User: My target is a small protein from prophage PssSM-02, and the site is a mostly helical surface. The binder is a nanobody.

Target: MKSPHVLIDEELEAMAHPETPLSWQAMVLKLLTEMLADQRITIEEFNHYCGRLNKIVDGRKEVA

Starting binder: QWQLVESGGGLVQAGGSLRLSCTASGFIFGDNLVAWYRQTAGNEREWVAFIVGEDKPRYAKSVKGRFTISRDNAKNTVYLQMNSLKPEDTAVYYCATTVLDSSDLRIYFYWGQGTPVTVSS

Here is the predicted structure of the unmutated complex.
């Protein structure tokens, strides 16, 4: 079983690839929210990951 | 334009009850995370309860069994029912939510202004 942090890191790496549709952002946020609801991550960790997701998407918007 | 407005705070005797409300304007809560936090003097804000959608409430250990979080999507409002209040529950209570704005593809974390709760012995 992968840890929740490994799963999230993999999704964030996938989100950084230019071929991943930007609409995938909503699915990554849903994953983070489900892990918070299941207490697999803390609310502080949830906020941290939302920030990382924002940075990735912001970088992709600027390149496009 | 996006706001959270808390209400329902006040002064109450120990053992009493209060119901806090948090209403969103400018956006719809939907399935988004909504959390209640509280802050006492000299301390950082701590989470108290959160709800994801309508069916996954979670509680801090100090309030479990006494507080109930619920959502009314028709009113775009989240409630915190606080029963069996103790003096240590005295704090400013904040509503917060995490929202993806699809128009700018950015995740926002919004806070209300806070509603003070005082529990006297």
């Amino acid at each position: 079983m992968k840890s929740p942090h490994v799963l999230i890191d993999e999704e964030l790496e996938a989100m950084a690839h230019p071929e991943t549709p930007l609409s995938w952002q909503a699915m990554v946020l849903k994953l983070l929210t489900e892990m918070l609801a299941d207490q697999r991550i803390t609310i502080e960790e949830f906020n941290h990951y939302c920030g990382r997701l924002n940075k990735i998407v912001d970088g992709r918007k600027e390149v496009a | 334009q996006w706001q959270l407005v808390e209400s329902g705070g006040g002064l109450v005797q120990a053992g009493g009850s209060l119901r806090l409300s948090c209403t969103a304007s400018g956006f719809i809560f939907g399935d988004n995370l909504v959390a209640w936090y509280r802050q006492t003097a000299g301390n950082e804000r701590e989470w108290v309860a959160f709800i994801v959608g309508e069916d996954k409430p979670r509680y801090a250990k100090s309030v479990k069994g006494r507080f109930t979080i619920s959502r009314d999507n028709a009113k775009n409002t989240v409630y915190l029912q606080m029963n069996s209040l103790k003096p240590e529950d005295t704090a400013v209570y904040y509503c917060a939510t995490t929202v993806l704005d699809s128009s700018d593809l950015r995740i926002y974390f919004y806070w209300g202004q806070g509603t003070p709760v005082t529990v006297s012995s």

Advisor: The site mixes nonpolar target residues, such as Leu29, Leu36 and Phe46, with polar ones, such as Gln25, Asn47 and Asn54. All structures and binding effects here are computed, not measured. Numbering is sequential along each chain, not an antibody scheme. Replacements are always in the binder, and each mutant is compared with the working design, the best so far.

User: Arg58 touches target Gln39 and hydrogen-bonds to Ala37's backbone. Ile107, in CDR3, lies against target Leu29, Cys50, Leu53 and Asn54. Could p.Arg58Trp + p.Ile107Val weaken the interaction?

Advisor: Yes, it is predicted to weaken it greatly. No reliable bound arrangement emerges, so contacts cannot show which replacement is responsible.

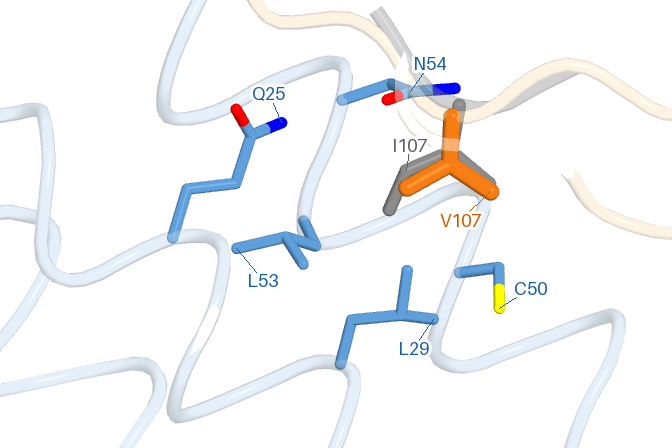
Binder p.Ile107Val near target Leu29, Cys50 and Leu53, with the old side chain gray, the new orange and target residues blue. Each close-up shows one of several predicted models, with close polar atoms joined by dashes; the discussion ignores those that don't recur across predictions.

User: Ala35 grazes target Ile43, Phe50 meets target Leu36 and Ala37, and Phe109 brushes target Asn47. Is p.Ala35Lys + p.Phe50Lys + p.Ile107Asp + p.Phe109Ile bad news for binding?

Advisor: Yes, very bad news in the prediction, with no dependable placement. Putting charges against largely nonpolar patches is probably costly.

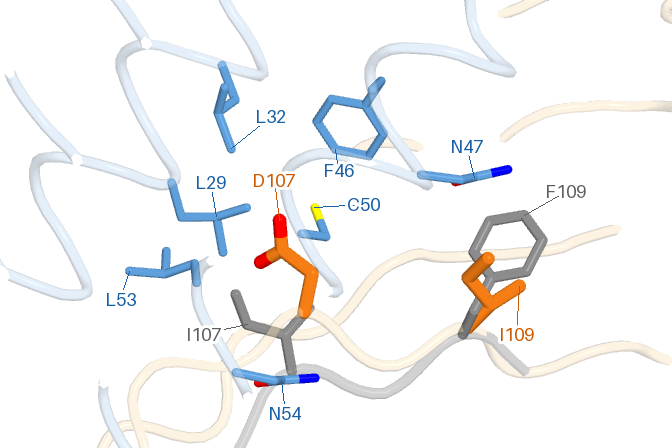
Binder p.Ile107Asp + p.Phe109Ile overlaid on the earlier pose, near target Leu29, Phe46 and Asn47.

User: In CDR3, Thr98 touches target Phe46, and Leu100 target Gln25 and Ala26. What does p.Thr98Val + p.Leu100Ile + p.Ile107Val do to affinity?

Advisor: It lowers predicted affinity. Val98 and Ile100 both reach target Leu29, but Val107 stops nestling against target Leu53 and Asn54. Shortening that side chain may outweigh the gains.

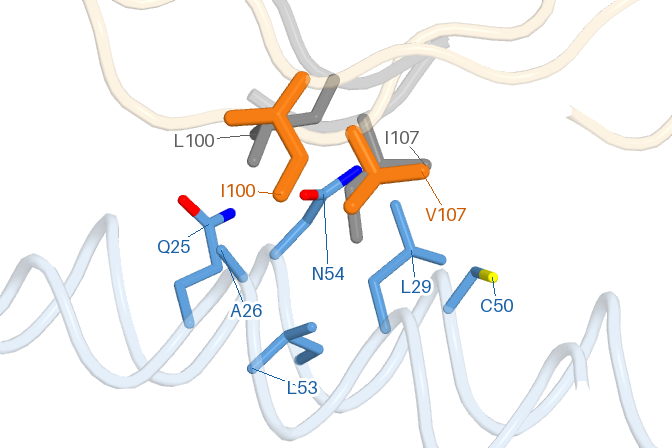
Binder p.Ile107Val + p.Leu100Ile near target Ala26, Leu29 and Leu53.

User: Leu105 touches target Leu22 and Lys61, with backbone hydrogen bonds to Gln25 and Lys61. If the working design acquires p.Leu105Glu + p.Ile107Met, which way does binding move?

Advisor: Downward, by prediction. Glu105 keeps its hydrogen bonds but no longer rests against target Lys61, while Met107 keeps isoleucine's partners. The contacts explain little, though flexible methionine may cost more to hold still.

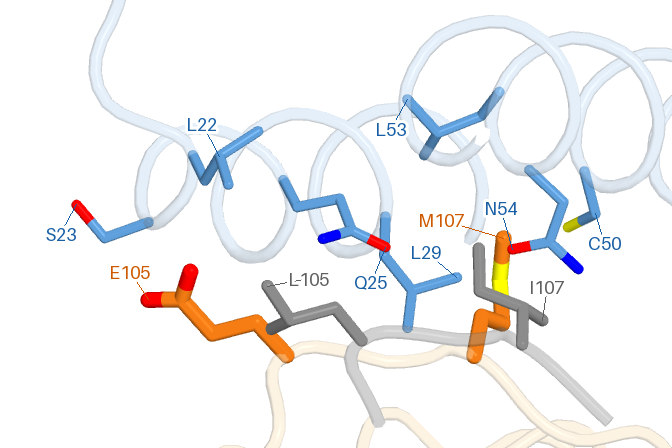
Binder p.Ile107Met + p.Leu105Glu near target Leu22, Leu29 and Leu53.

User: Ile28, in CDR1, has no lasting contact, and Phe109 only skims target Asn47. Would p.Ile28Thr + p.Leu105Asn + p.Phe109Trp hurt how the binder sticks?

Advisor: No, no real effect is predicted. Thr28 stays clear, and Asn105 keeps only the bond to target Gln25. Trp109 meets target Phe46 and hydrogen-bonds to Asn47, so gains and losses may cancel.

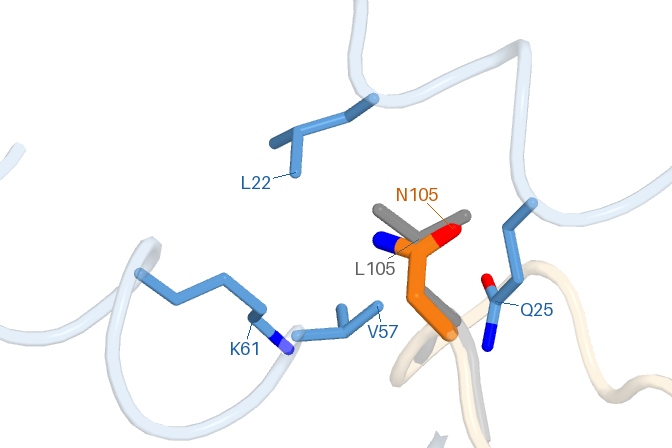
Binder p.Leu105Asn near target Leu22, Gln25 and Lys61.

User: Leu33, in CDR1, sits against target Leu36 and Phe46. Would p.Leu33Tyr + p.Phe50Trp + p.Arg58Gly + p.Ile107Leu be a gain or a loss?

Advisor: A predicted loss. Tyr33 adds a hydrogen bond to target Asn47, both new rings reach target Ile43, and Leu107 keeps the same partners. However, Gly58 loses arginine's contacts and Thr98 leaves target Phe46. No single cause stands out.

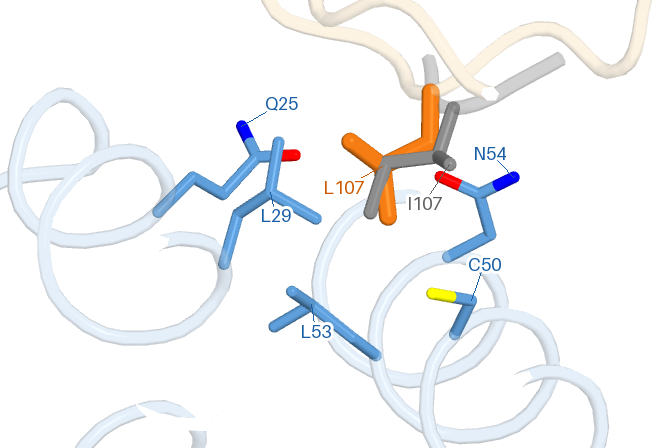
Binder p.Ile107Leu near target Leu29, Cys50 and Leu53.

User: Leu105 still touches target Leu22 and Lys61, and Phe109 grazes target Asn47. Could p.Leu105Asn + p.Phe109Trp alone weaken the interaction?

Advisor: Unlikely; predicted binding stays similar. Again Trp109 bonds to target Asn47 while Asn105 gives up leucine's packing. The matching outcome suggests that p.Ile28Thr matters little.

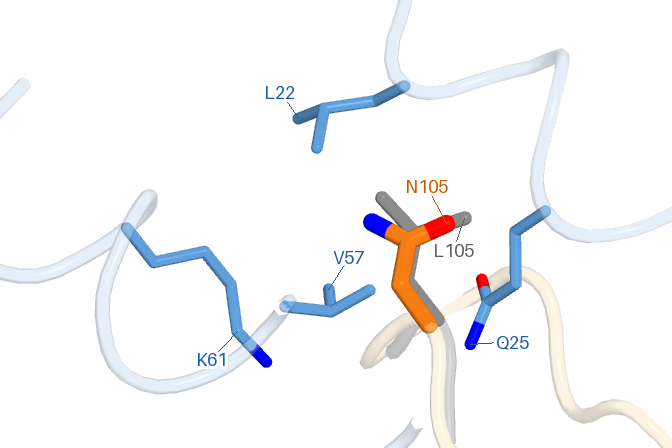
Binder p.Leu105Asn beside target Leu22, Val57 and Lys61.

User: Val52, in CDR2, touches target Ala37, while Ser102 and Ser103 have no stable partners. Is p.Val52Ile + p.Ser102Leu + p.Ser103Asp + p.Phe109Trp bad news?

Advisor: No, it is good news for predicted binding, and this mutant becomes the working design. The longer Ile52 also reaches target Thr33 and Leu36, and Trp109, whose ring has an NH that phenylalanine lacks, hydrogen-bonds to target Asn47. Either may help, though neither is isolated. Leu102 and Asp103 stay off the target, and Leu105 loses its bond to target Lys61.

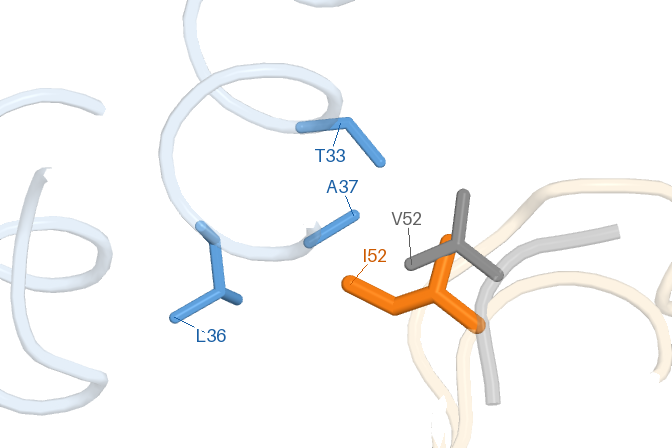
Binder p.Val52Ile near target Thr33, Leu36 and Ala37.

User: Leu100 contacts target Gln25 and Ala26, and Asp104's backbone bonds to target Lys61. What does p.Leu100Ile + p.Asp104Glu do to affinity?

Advisor: It lowers computed affinity. Glu104 keeps the bond, while Ile100 trades target Gln25 for Leu29. Branching nearer the backbone may suit position 100 poorly, but the contacts are inconclusive.

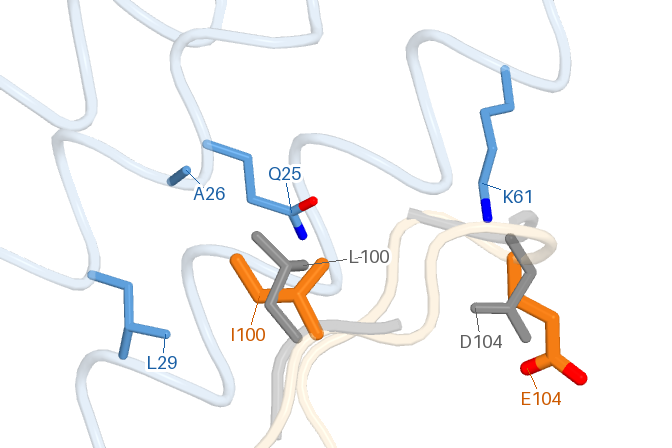
Binder p.Leu100Ile + p.Asp104Glu near target Gln25, Leu29 and Lys61.

User: Pro57 has no lasting contact, Arg58 engages target Ala37 and Gln39, and Leu105 target Leu22 and Gln25. With p.Pro57Thr + p.Arg58Asn + p.Leu105Tyr, which way would binding move?

Advisor: Upward, by prediction, and all three carry forward. Tyr105 adds target Ser23, and the binder's framework Tyr37 gains a hydrogen bond to target Asn47. These may outweigh the losses: Asn58, like Thr57, merely brushes target Gln39, and binder Lys56 loses a salt bridge to target Asp38.

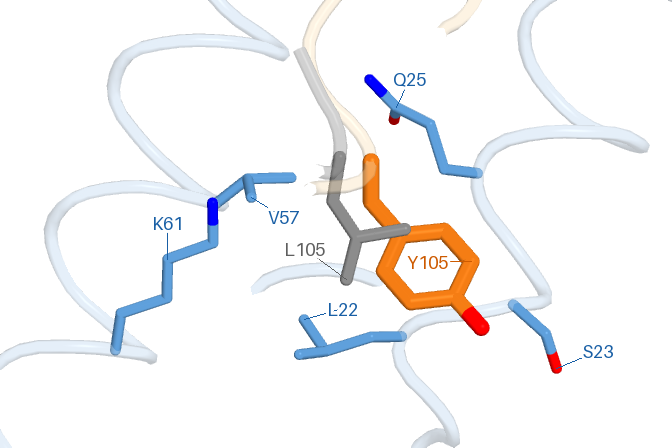
Binder p.Leu105Tyr near target Leu22, Ser23 and Gln25.

User: Ala35, Asn58 and Thr98 now graze target Ile43, Gln39 and Phe46 respectively, and Ile52 covers target Thr33, Leu36 and Ala37. Would p.Ala35Phe + p.Ile52Ser + p.Asn58Thr + p.Thr98Phe hurt binding?

Advisor: Yes, it is predicted to hurt badly. Both phenylalanines find nonpolar partners, but Ser52 hardly reaches target Ala37, and binder Tyr37 and Trp109 lose their bonds to target Asn47. Lost packing and added bulk may both contribute.

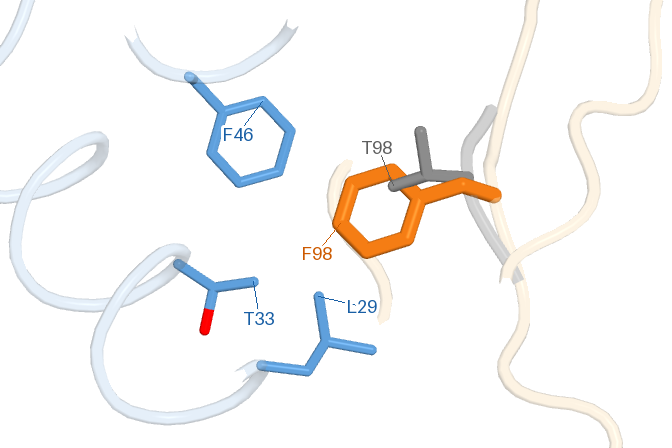
Binder p.Thr98Phe near target Leu29, Thr33 and Phe46.

User: Ile52 covers that same patch, and Ile107 sits against target Leu29, Cys50 and Leu53. Is p.Ile52Asn + p.Ile107Val a gain or a loss?

Advisor: A large predicted loss. Asn52 only skims target Ala37, and Val107 loses target Cys50 and Leu53. Two nonpolar patches are probably left underfilled.

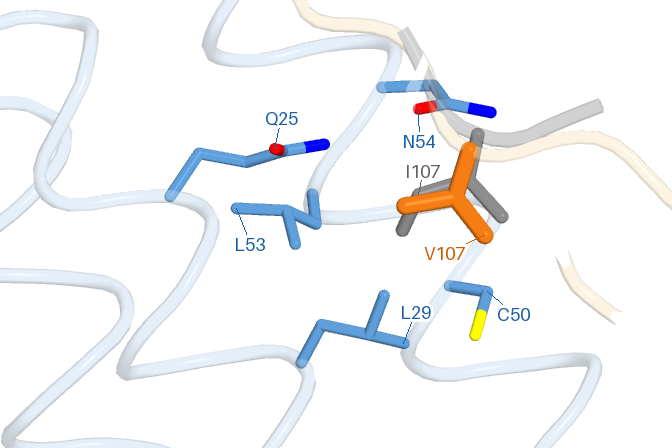
Binder p.Ile107Val beside target Leu29, Cys50 and Leu53.

User: Leu102 has no regular partner, while Tyr105 touches target Leu22 and Ser23 and bonds to Gln25. Could p.Leu102Glu + p.Tyr105Pro weaken the interaction?

Advisor: Yes, weaker binding is expected. Glu102 stays clear. Pro105 touches target Gln25 and Val57 but loses the hydrogen bond, plausibly because proline has no backbone NH. Binder Asp104 also loses its bond to target Lys61.

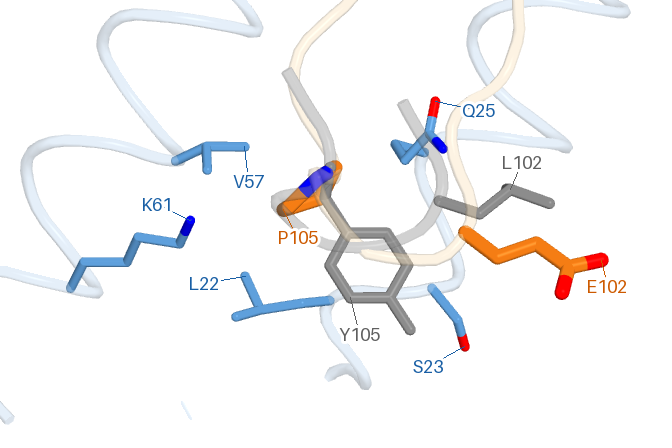
Binder p.Tyr105Pro + p.Leu102Glu with target Leu22, Gln25 and Val57.

User: Around Ile107, Asp104 bonds to target Lys61, Arg106 forms a salt bridge with target Asp58, and Trp109 bonds to target Asn47. Is p.Asp104Ile + p.Arg106Tyr + p.Ile107His + p.Trp109Ser bad news?

Advisor: Yes, predicted binding falls sharply. The binder shifts: Tyr106 moves to target Gln25 and Leu29, Ile104 and His107 make only glancing contact, and Ser109 disengages. CDR3 probably loses too many anchors at once.

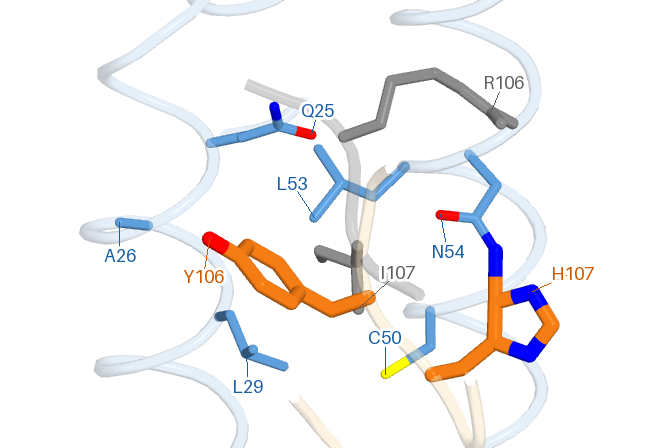
Binder p.Arg106Tyr + p.Ile107His near target Gln25, Leu29 and Asn54, with the old binder overlaid on the new pose.

User: Ile52 and Ile107 hold their nonpolar patches, and Asn58 brushes target Gln39. What does p.Ile52Val + p.Asn58Arg + p.Ile107Val do to affinity?

Advisor: It greatly lowers predicted affinity. Arg58 regains its bond to target Ala37, but Val52 loses target Leu36, and Val107 target Cys50 and Leu53. Each isoleucine's extra carbon seems to supply useful reach.

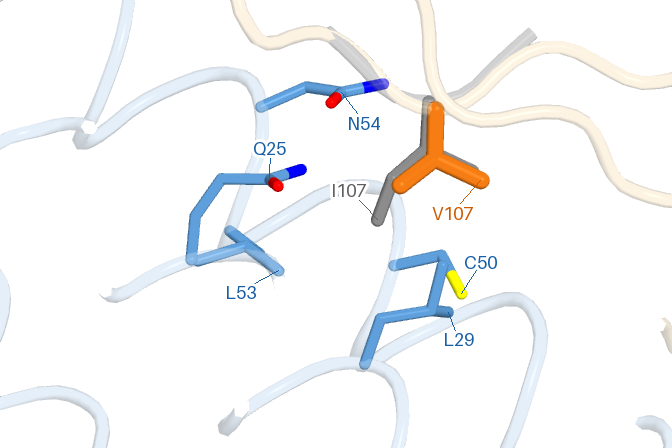
Binder p.Ile107Val with target Cys50, Leu53 and Asn54.

User: Leu33 and Ile52 share target Leu36, Leu100 touches target Gln25 and Ala26, and Arg106 pairs with target Asp58. Given p.Leu33Tyr + p.Ile52Gln + p.Leu100Ile + p.Arg106Lys, where would binding go?

Advisor: Far downward, by prediction. Yet Tyr33 bonds to target Asn47, Gln52 bonds to the target backbone, Ile100 adds target Leu29, and Lys106 keeps the salt bridge. Tyr105 loses its bond to target Gln25, but the contacts hardly explain so large a drop.

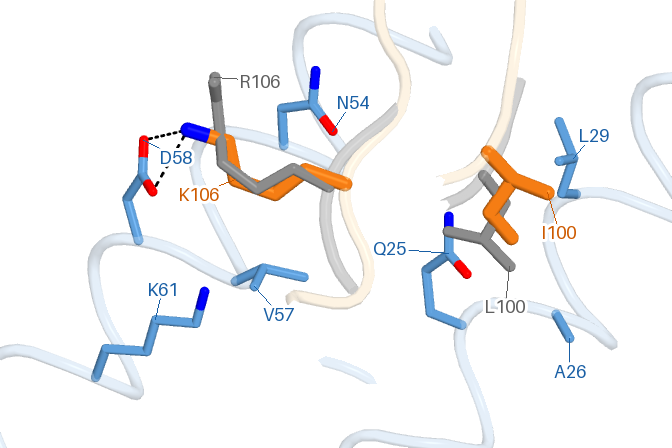
Binder p.Arg106Lys + p.Leu100Ile near target Gln25, Leu29 and Asp58.

User: Thr98 just grazes target Phe46, and Asp104's backbone bonds to target Lys61. Would p.Thr98Leu + p.Asp104Ile hurt how the binder sticks?

Advisor: No, it is predicted to help, and this becomes the working design. Leu98 spans target Leu29 and Phe46, Leu100 also gains target Leu29, and Ile104 keeps the backbone bond. Fuller nonpolar packing is a plausible reason, though neither replacement is tested alone.

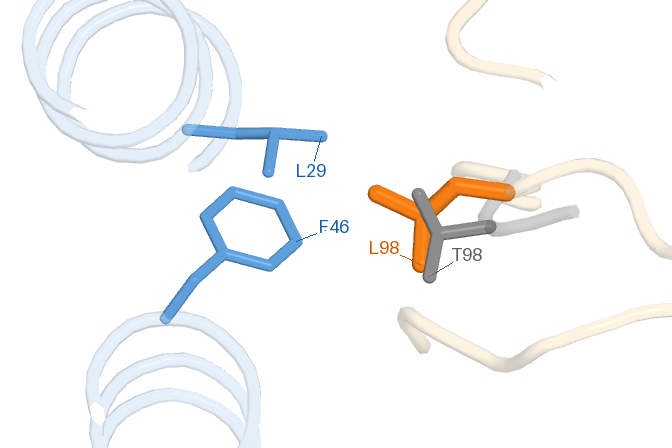
Binder p.Thr98Leu near target Leu29 and Phe46.

User: Glu54 has no lasting contact, Thr57 skims target Gln39, and Tyr105 engages target Leu22 and Gln25. Is p.Glu54Pro + p.Thr57Ile + p.Tyr105Asn a gain or a loss?

Advisor: Neither, by prediction, so the working design stays. The CDR2 replacements add no contacts. Asn105 trades target Leu22 for Lys61 and keeps the backbone bond to Gln25, suggesting some freedom in this side chain.

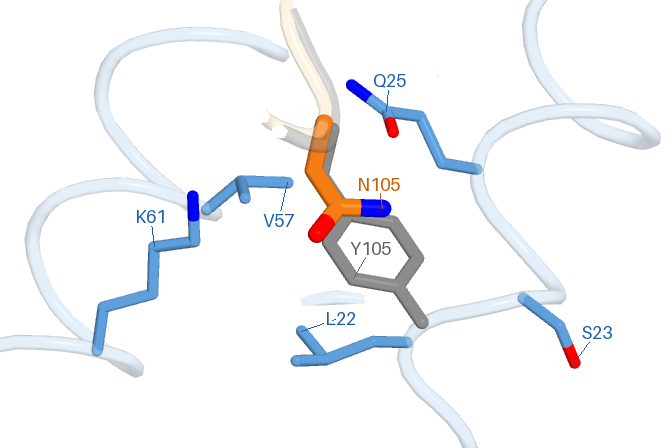
Binder p.Tyr105Asn near target Leu22, Gln25 and Lys61.

User: Ile52 reaches target Leu36, Thr57 skims target Gln39, Leu98 spans target Leu29 and Phe46, and Trp109 bonds to target Asn47. Could p.Ile52Val + p.Thr57Pro + p.Leu98Val + p.Trp109Phe weaken the interaction?

Advisor: Yes, it is expected to weaken it greatly. Val52 loses target Leu36, Val98 loses target Leu29, Pro57 disengages, and Phe109 touches target Asn47 without hydrogen-bonding. These losses probably add up.

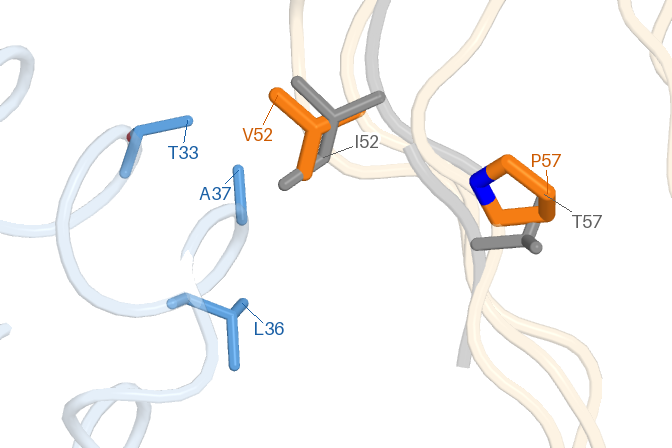
Binder p.Ile52Val + p.Thr57Pro with target Thr33, Leu36 and Ala37.

User: Which design is best overall?

Advisor: The one carrying p.Val52Ile + p.Pro57Thr + p.Arg58Asn + p.Thr98Leu + p.Ser102Leu + p.Ser103Asp + p.Asp104Ile + p.Leu105Tyr + p.Phe109Trp. It is predicted to bind far better than the start, with a confidently modelled interface.

Final binder: QWQLVESGGGLVQAGGSLRLSCTASGFIFGDNLVAWYRQTAGNEREWVAFIIGEDKTNYAKSVKGRFTISRDNAKNTVYLQMNSLKPEDTAVYYCATLVLDLDIYRIYWYWGQGTPVTVSS

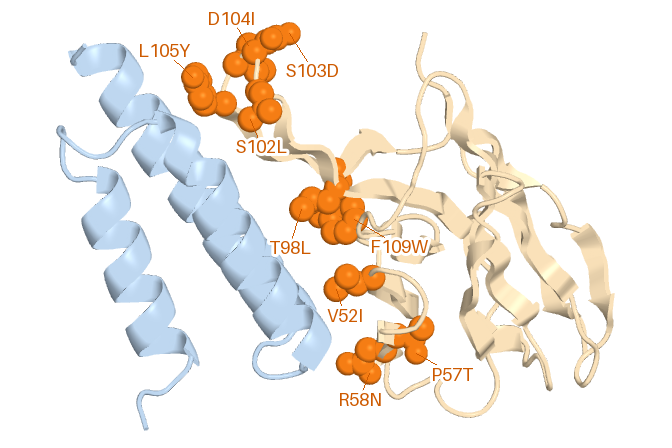
The whole final complex, with the target pale blue, the binder pale orange and side chains that differ from the start as orange spheres.

User: What does this target want from a binder?

Advisor: The predictions favor nonpolar side chains with enough reach: Ile107 against target Leu29, Cys50 and Leu53; Ile52 against target Thr33, Leu36 and Ala37; and Leu98 and Leu100 around target Leu29. Binder Leu33, Phe50 and framework Trp47 add coverage of target Leu36, Ile43 and Phe46.

Among polar contacts, they favor Trp109 and Tyr37 bonding to target Asn47, and Arg106 pairing with target Asp58. The binder's backbone at 104, 105 and 107 bonds to target Lys61, Gln25 and Asn54 respectively, and position 105 accepts tyrosine or asparagine.

They disfavor valine at 107, shorter or polar residues at 52, isoleucine at 100, proline at 105 and charges on the nonpolar patches, although each is inferred from combined replacements. Extra contacts alone do not ensure better predicted binding, so the favored approach is to extend the nonpolar packing while preserving the CDR3 anchors.